Mutating a minibinder against SdhE

The target was the FAD assembly factor SdhE, from unclassified Gammaproteobacteria.

Target sequence: MEEVSETRSQTELNRLRWRSRRGMAELDVLFVPFFEEAFDALNAEMKEVYARMLDEEDPELWSWFSEQSAPNDPQYRSLVSLMLSRVRPNDS

Starting binder sequence: SLAELRAERRRLVGEFIETMSRFQRLIEAAERRGRREEARRLRREMERARRKYMREHRRIQEEIERARQQ

Predicted complex (target, then binder):
């Protein structure tokens, strides 16, 4: 009999889901599907990075995802790159 | 299939982000150069493109939601 230890509660997941909806259309269409499709497969480090990134301001986030600037934090750079790679037509 | 719809949604999001990014850069350049009429025209074009992509995104999102409920 194996019991799955809950490392991330449903309450925490619901909070992250809510925060993934930014109210800015450009970010919403990126963040919401990413959380639905890709978040669970992230390793623990990147899940923490995602949660922290949701605290950033929408104009800053948009500047990163539109590639008008790059985040100074290398973990944010990695996550932004990963998120963009999923929506680019780079796999054939 | 659900997988195909999600792949199409990802493709649409990528096209949307690239298009909005390109308009943002053009508008900022026009504003820096004092080209107010050009900036206004670009904003109108960007808004038309935004509405088109959001309609398509909503349609695909509704298809995904219906597929998930089955």
């Amino acid at each position: 009999m194996e019991e799955v230890s809950e490392t991330r509660s449903q309450t925490e997941l619901n909070r992250l889901r809510w925060r993934s909806r930014r109210g800015m259309a450009e970010l919403d269409v990126l963040f919401v599907p990413f959380f639905e499709e890709a978040f669970d497969a992230l390793n623990a480090e990147m899940k923490e990075v995602y949660a922290r990134m949701l605290d950033e301001e929408d104009p800053e986030l948009w500047s990163w995802f539109s590639e008008q600037s790059a985040p100074n934090d290398p973990q944010y750079r990695s996550l932004v790159s990963l998120m963009l790679s999923r929506v680019r037509p780079n796999d054939s | 299939s659900l997988a195909e719809l999600r792949a199409e949604r990802r493709r649409l999001v990528g096209e949307f982000i690239e298009t909005m990014s390109r308009f943002q850069r053009l508008i900022e350049a026009a504003e820096r150069r004092g080209r107010r009429e050009e900036a206004r025209r670009l904003r109108r074009e960007m808004e038309r493109a935004r509405r088109k992509y959001m309609r398509e995104h909503r349609r695909i999102q509704e298809e995904i939601e219906r597929a998930r409920q089955q």

All structures, and all verdicts on whether a mutation helped, hurt or preserved binding, were computed rather than measured.

1. The starting binder, as the first working design, received R6Y, V13F and G14A in helix 1. R6 had formed a salt bridge with target E37, V13 had rested on target V29, L30 and V87, and G14 had grazed that same V87. Predicted outcome: a large loss of affinity. F13 kept the valine's partners and A14 reached target P89, but binder positions 6 and 10 both lost their salt bridges to target E37. Lost charge pairing or crowding by the phenyl ring may have been responsible.

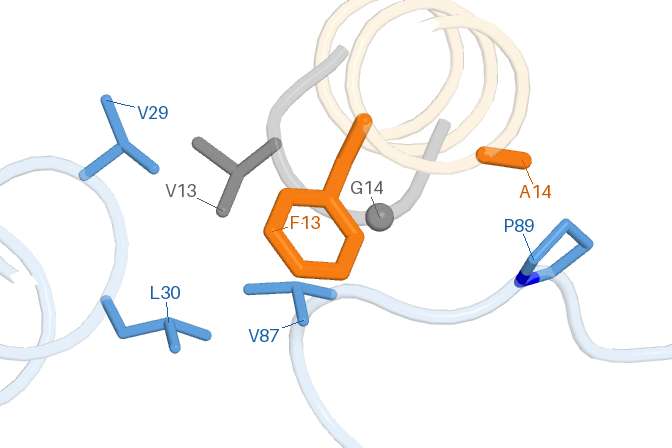
V13F and G14A beside target V29, L30, V87 and P89, with old side chains in gray, new ones in orange and target residues in blue. The close-ups each come from a single predicted structure, whose polar contacts are dashed; some don't hold up in repeat predictions, and the text doesn't count them.

2. This round combined V13F, Q24M and E28Y in helix 1. V13 had occupied the target's V29, L30 and V87 patch, while Q24 had leaned on target Q68 and E28 had just brushed it. My reading of the prediction was that the trio greatly weakened binding. The variant could not be placed reliably on the target, leaving no contacts to explain the result.

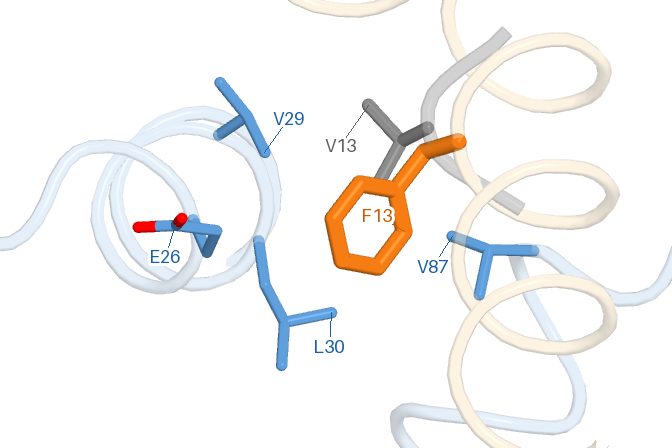
V13F among target E26, V29, L30 and V87.

3. R9N and V13M in helix 1 came with H57I in helix 2. R9 had lain against target P33 and paired with target E36 and E37, while V13 and H57 had shared target V29. I'd call the set a heavy loser for predicted binding. N9 made neither salt bridge, M13 lost the valine's contact with target L30, and I57 stayed on target V29. A short, neutral asparagine probably served the acidic pair poorly, though it was not tested alone.

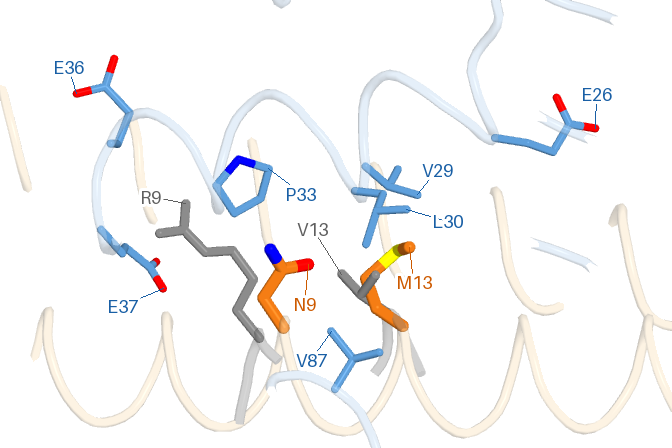
V13M and R9N with target V29, L30, P33, E36, E37 and V87.

4. The single mutation I17A changed a helix 1 residue that had rested on target W62. Versus the working design, the variant was predicted to bind far worse. No dependable bound arrangement emerged. Alanine was probably too small to supply the hydrophobic contact that isoleucine offered the tryptophan ring.

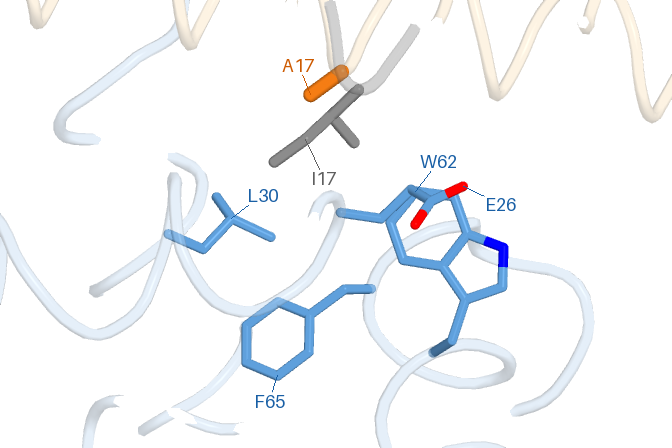
I17A near target E26, L30, W62 and F65.

5. The still unchanged starting binder received R6Q, V13I and M54Q. R6 had paired with target E37, V13 had sat on its hydrophobic patch, and M54 in helix 2 had touched target A25 and V29. Predicted outcome: a gain of affinity, making this the working design. Q6 still touched target E37, I13 met target V29, P33 and V87, and Q54 kept target A25. Elsewhere, binder F16 reached target A25, binder I17 reached target E26, and binder R68 formed a salt bridge with target E36. The helices may have settled more snugly, but no single mutation could be credited.

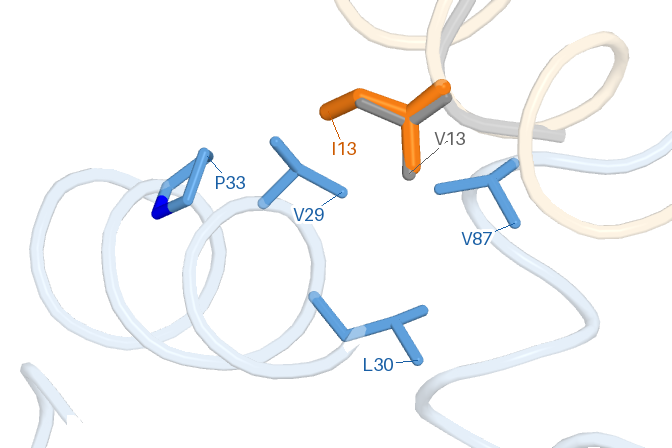
V13I with target V29, L30, P33 and V87.

6. Next came R9Y, I17Q and R68L. R9 had paired with target E36 and E37, I17 had touched target E26, L30 and W62, and R68 in helix 2 had also paired with target E36. From the calculation, I expected much weaker binding. The model found no trustworthy placement. Removing salt bridges and putting a polar amide in a hydrophobic site were both plausible causes.

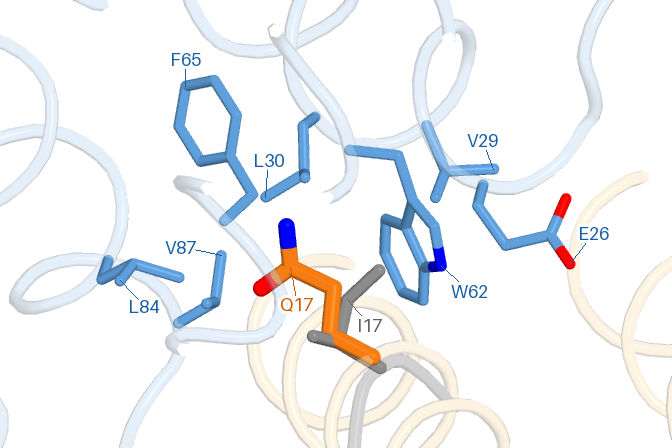
I17Q, laid onto the earlier design's pose, near target E26, L30, W62 and F65.

7. F16V, E28N and Q54N were made together. F16 in helix 1 had covered target A25, E26 and V29, E28 had skimmed target Q68, and Q54 had contacted target A25. I'd rate this a predicted loser by a wide margin. V16 only grazed target V29, N54 only grazed target A25, and N28 remained peripheral. The shorter side chains at 16 and 54 probably left gaps.

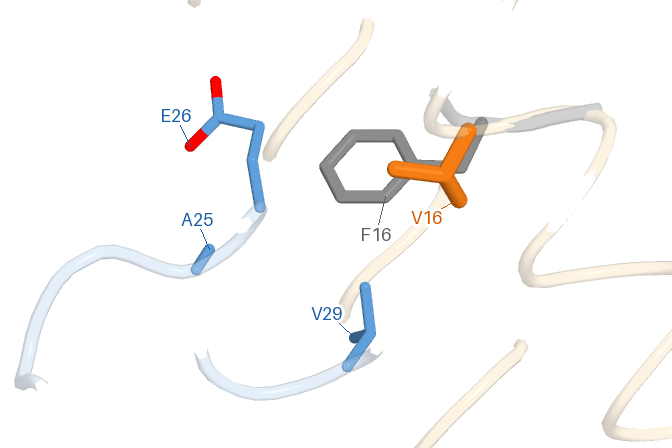
F16V opposite target A25, E26 and V29.

8. F16M, I17V and S21G altered the middle of helix 1. F16 had spanned target A25, E26 and V29, I17 had met target E26, L30 and W62, and S21 had touched target S66. Compared with the working design, which was retained, the variant was modelled to bind about equally well. M16 kept the ring's partners, V17 lost target E26, and G21 made only glancing contacts. Binder I13 gained target L30 and binder R25 hydrogen-bonded to the backbone of target S66, perhaps offsetting the losses.

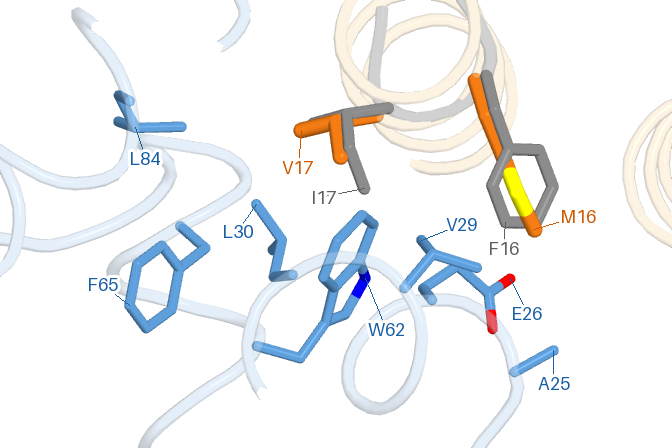
I17V and F16M with target A25, E26, V29, L30 and W62.

9. Helix 1 then received R9Y, I17F and E28G. R9 had bridged to target E36 and E37, I17 had nestled against target L30 and W62, and E28 had hardly reached target Q68. Predicted outcome: a steep drop in affinity. The binding geometry was too uncertain to read, so lost charge pairing and excess bulk at 17 remained only possibilities.

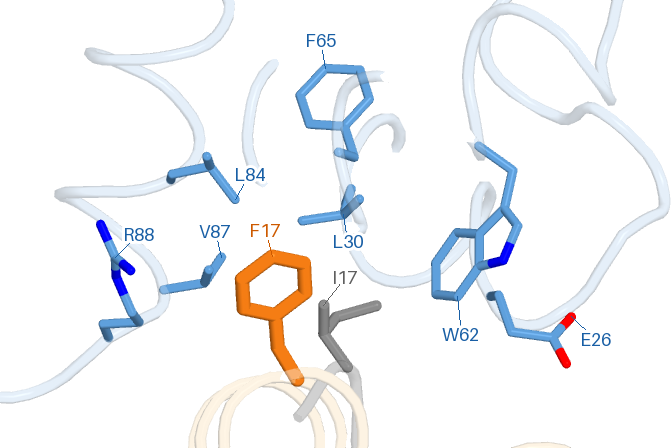
I17F near target E26, L30, W62, F65 and L84.

10. R9G, R10K and I13L fell close together on helix 1. Both arginines had paired with target E37, R10 had also touched target R86 and V87, and I13 had contacted target V29, P33 and V87. My expectation from the model was that these mutations sharply weakened binding. No reliable complex was obtained. Glycine removed a charged side chain and may have loosened the helix, but the two conservative swaps could also have mattered.

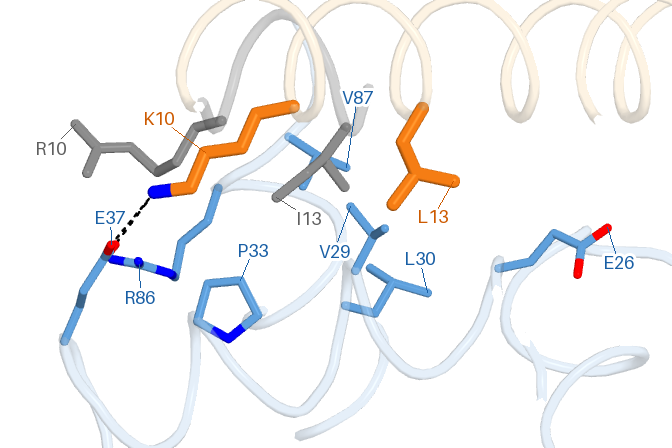
I13L and R10K with target V29, P33, E37, R86 and V87.

11. H57Y alone replaced a helix 2 histidine that had lain on target V29. I'd call it a winner for predicted binding, and it joined the working design. Y57 touched the same valine, so the contacts did not explain the gain. Its larger ring may have covered that nonpolar surface more fully.

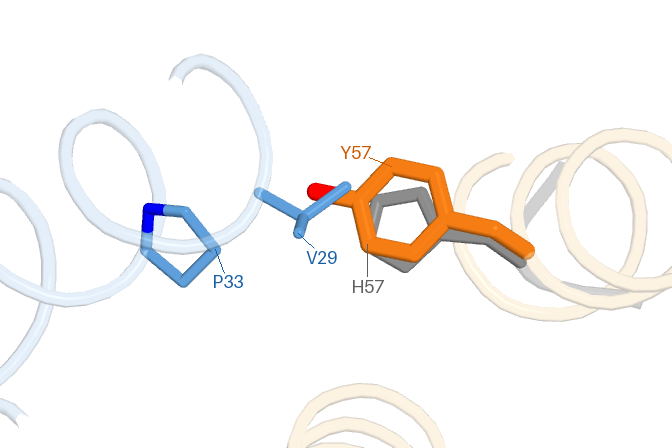
H57Y beside target V29 and P33.

12. I17V trimmed one carbon from the side chain that had touched target E26, L30 and W62. Against the working design, computed binding was about the same, and isoleucine stayed. V17 gave up target E26 but held target L30 and W62, suggesting that those hydrophobic partners mattered more.

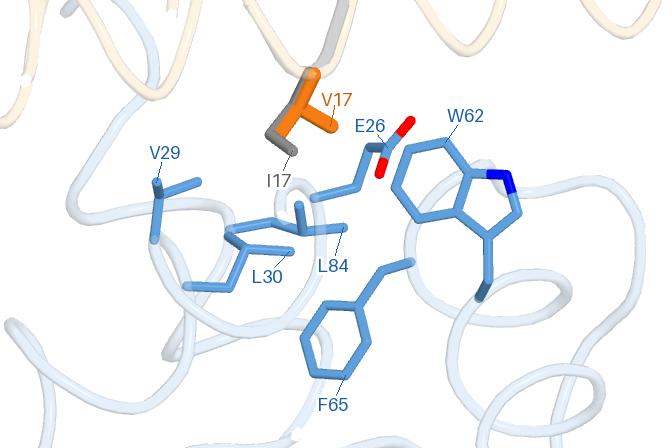
I17V with target E26, L30, W62 and F65.

13. I17F, on its own, put an aromatic ring where isoleucine had met target E26, L30 and W62. Predicted outcome: a large loss of affinity. F17 traded target E26 for target F65, while binder F16, M20 and S21 lost target A25, E26 and S66, respectively. The ring seemed to reach a new partner by prying its neighbors away.

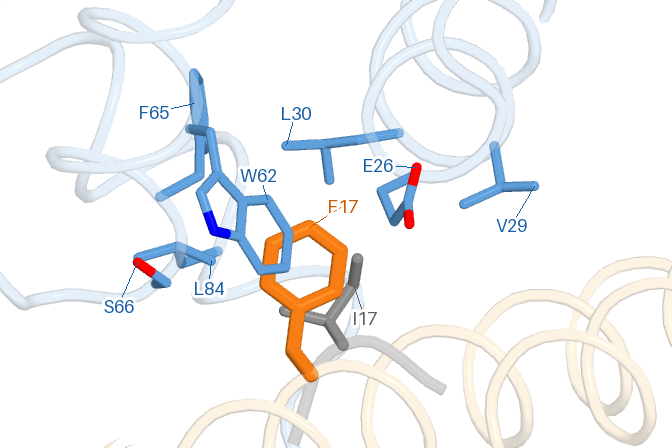
I17F among target E26, L30, W62, F65 and S66.

14. I13V, I17V and M20L ran along one face of helix 1. I13 had touched target V29, P33 and V87, while I17 and M20 had shared target E26 and W62. I took the prediction to mean essentially unchanged binding, and the working design stood. V13 exchanged target P33 for L30, binder Y57 picked up that proline, V17 again lost target E26, and L20 kept methionine's partners. This face apparently tolerated these modest aliphatic swaps.

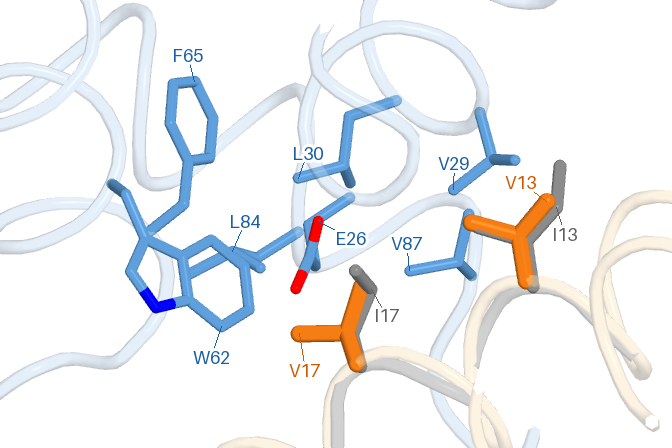
I17V and I13V with target E26, V29, L30, W62 and V87.

15. I13V was combined with F16M and Q61T. I13 had contacted target V29, P33 and V87, F16 had covered target A25, E26 and V29, and Q61 in helix 2 had lacked a consistent partner. I'd count the combination a predicted winner, and it became the working design. V13 met target V29, L30 and V87, M16 preserved the ring's contacts, and T61 found no lasting contact. Binder R50 gained target A25, and binder Y57 gained target P33. Slimmer side chains may have let helix 2 approach, although I13V and F16M had each appeared in neutral sets and Q61T was never isolated.

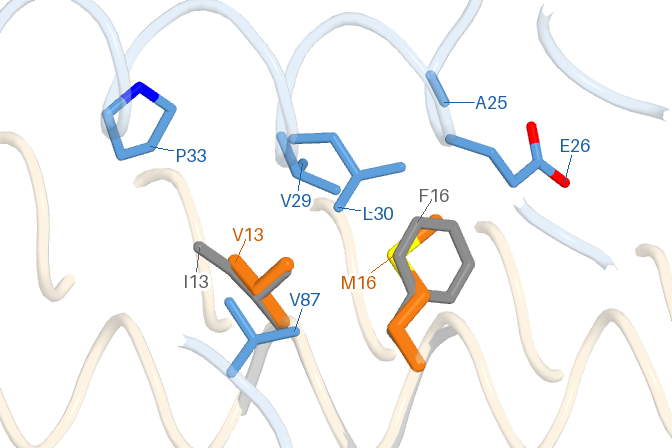
I13V and F16M with target A25, E26, V29, L30, P33 and V87.

16. I17V was tried in this new background, where I17 had still touched target E26, L30 and W62. Versus the working design, it was predicted to bind about as well and was not adopted. Valine again retained target L30 and W62, which appeared to be enough.

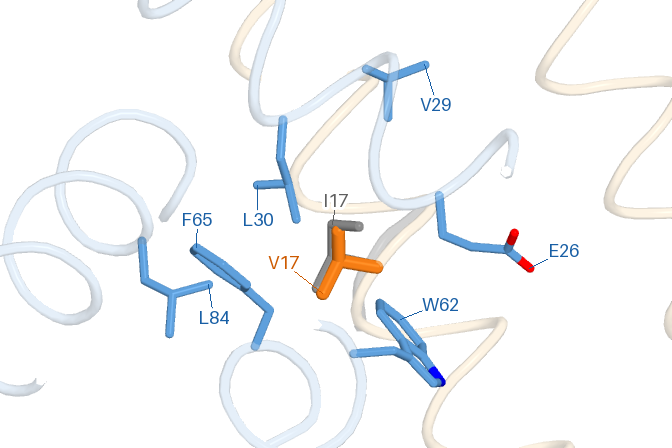
I17V beside target E26, V29, L30 and W62.

17. R9Y, S21L and R50F involved both helices. R9 had paired with target E36 and E37, S21 had touched target S66, and R50 had rested on target A25 while bridging to target E26. Predicted outcome: much lower affinity. The model could not settle on a bound position. Neither aromatic residue could replace a salt bridge, a likely cost, though leucine's bulk may also have contributed.

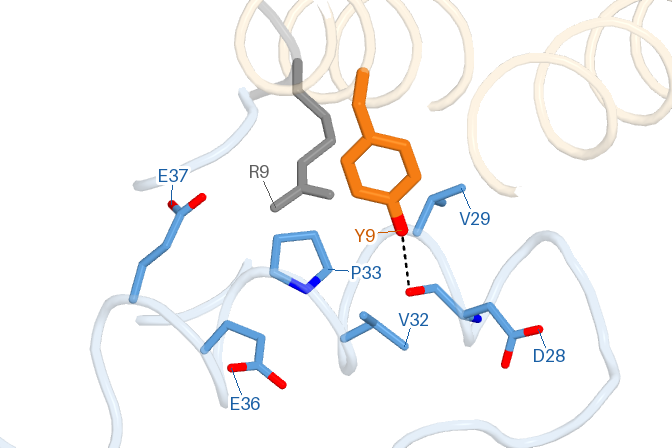
R9Y near target V32, P33, E36 and E37.

The best design came from round 15 and carried R6Q, F16M, M54Q, H57Y and Q61T, with position 13 back at valine. It was predicted to bind far better than the start, and its interface was modelled with confidence.

Final binder sequence: SLAELQAERRRLVGEMIETMSRFQRLIEAAERRGRREEARRLRREMERARRKYQREYRRITEEIERARQQ

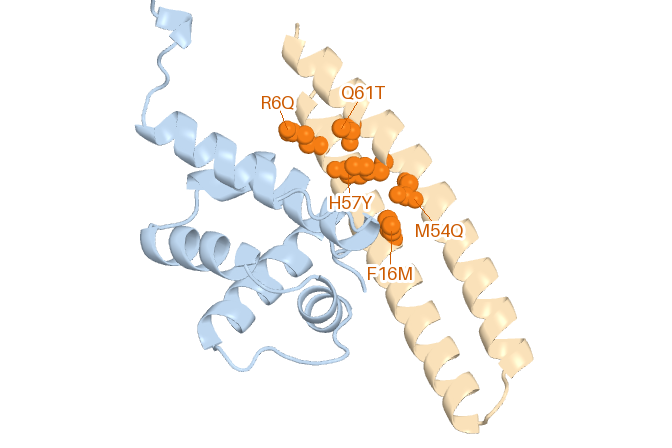
The final complex, with the target in pale blue, the binder in pale orange and side chains that differ from the start as orange spheres.

The predictions favored a binder with medium-sized hydrophobic side chains along helix 1. Position 17 gave the clearest lesson: isoleucine or valine suited target L30 and W62, whereas alanine and phenylalanine each fared far worse. Position 13 accepted valine or isoleucine against target V29 and V87, while phenylalanine, methionine and leucine appeared only in losing combinations. Position 16 seemed to need the reach of methionine or phenylalanine, and position 20 accepted methionine or leucine. On helix 2, tyrosine was preferred to histidine at 57, over target V29 and P33.

Around that core, the favored design kept binder R9 and R10 at the target's acidic E36 and E37 patch, binder R50 at target E26, and polar binder S21 and Q24 at target S66 and Q68. Every set that replaced R9 did far worse, though none isolated it, whereas the salt bridge from binder R6 was dispensable in one winning set. The predictions thus argued against removing the retained arginines, cutting core side chains too short, or placing aromatic rings at binder positions 13 and 17.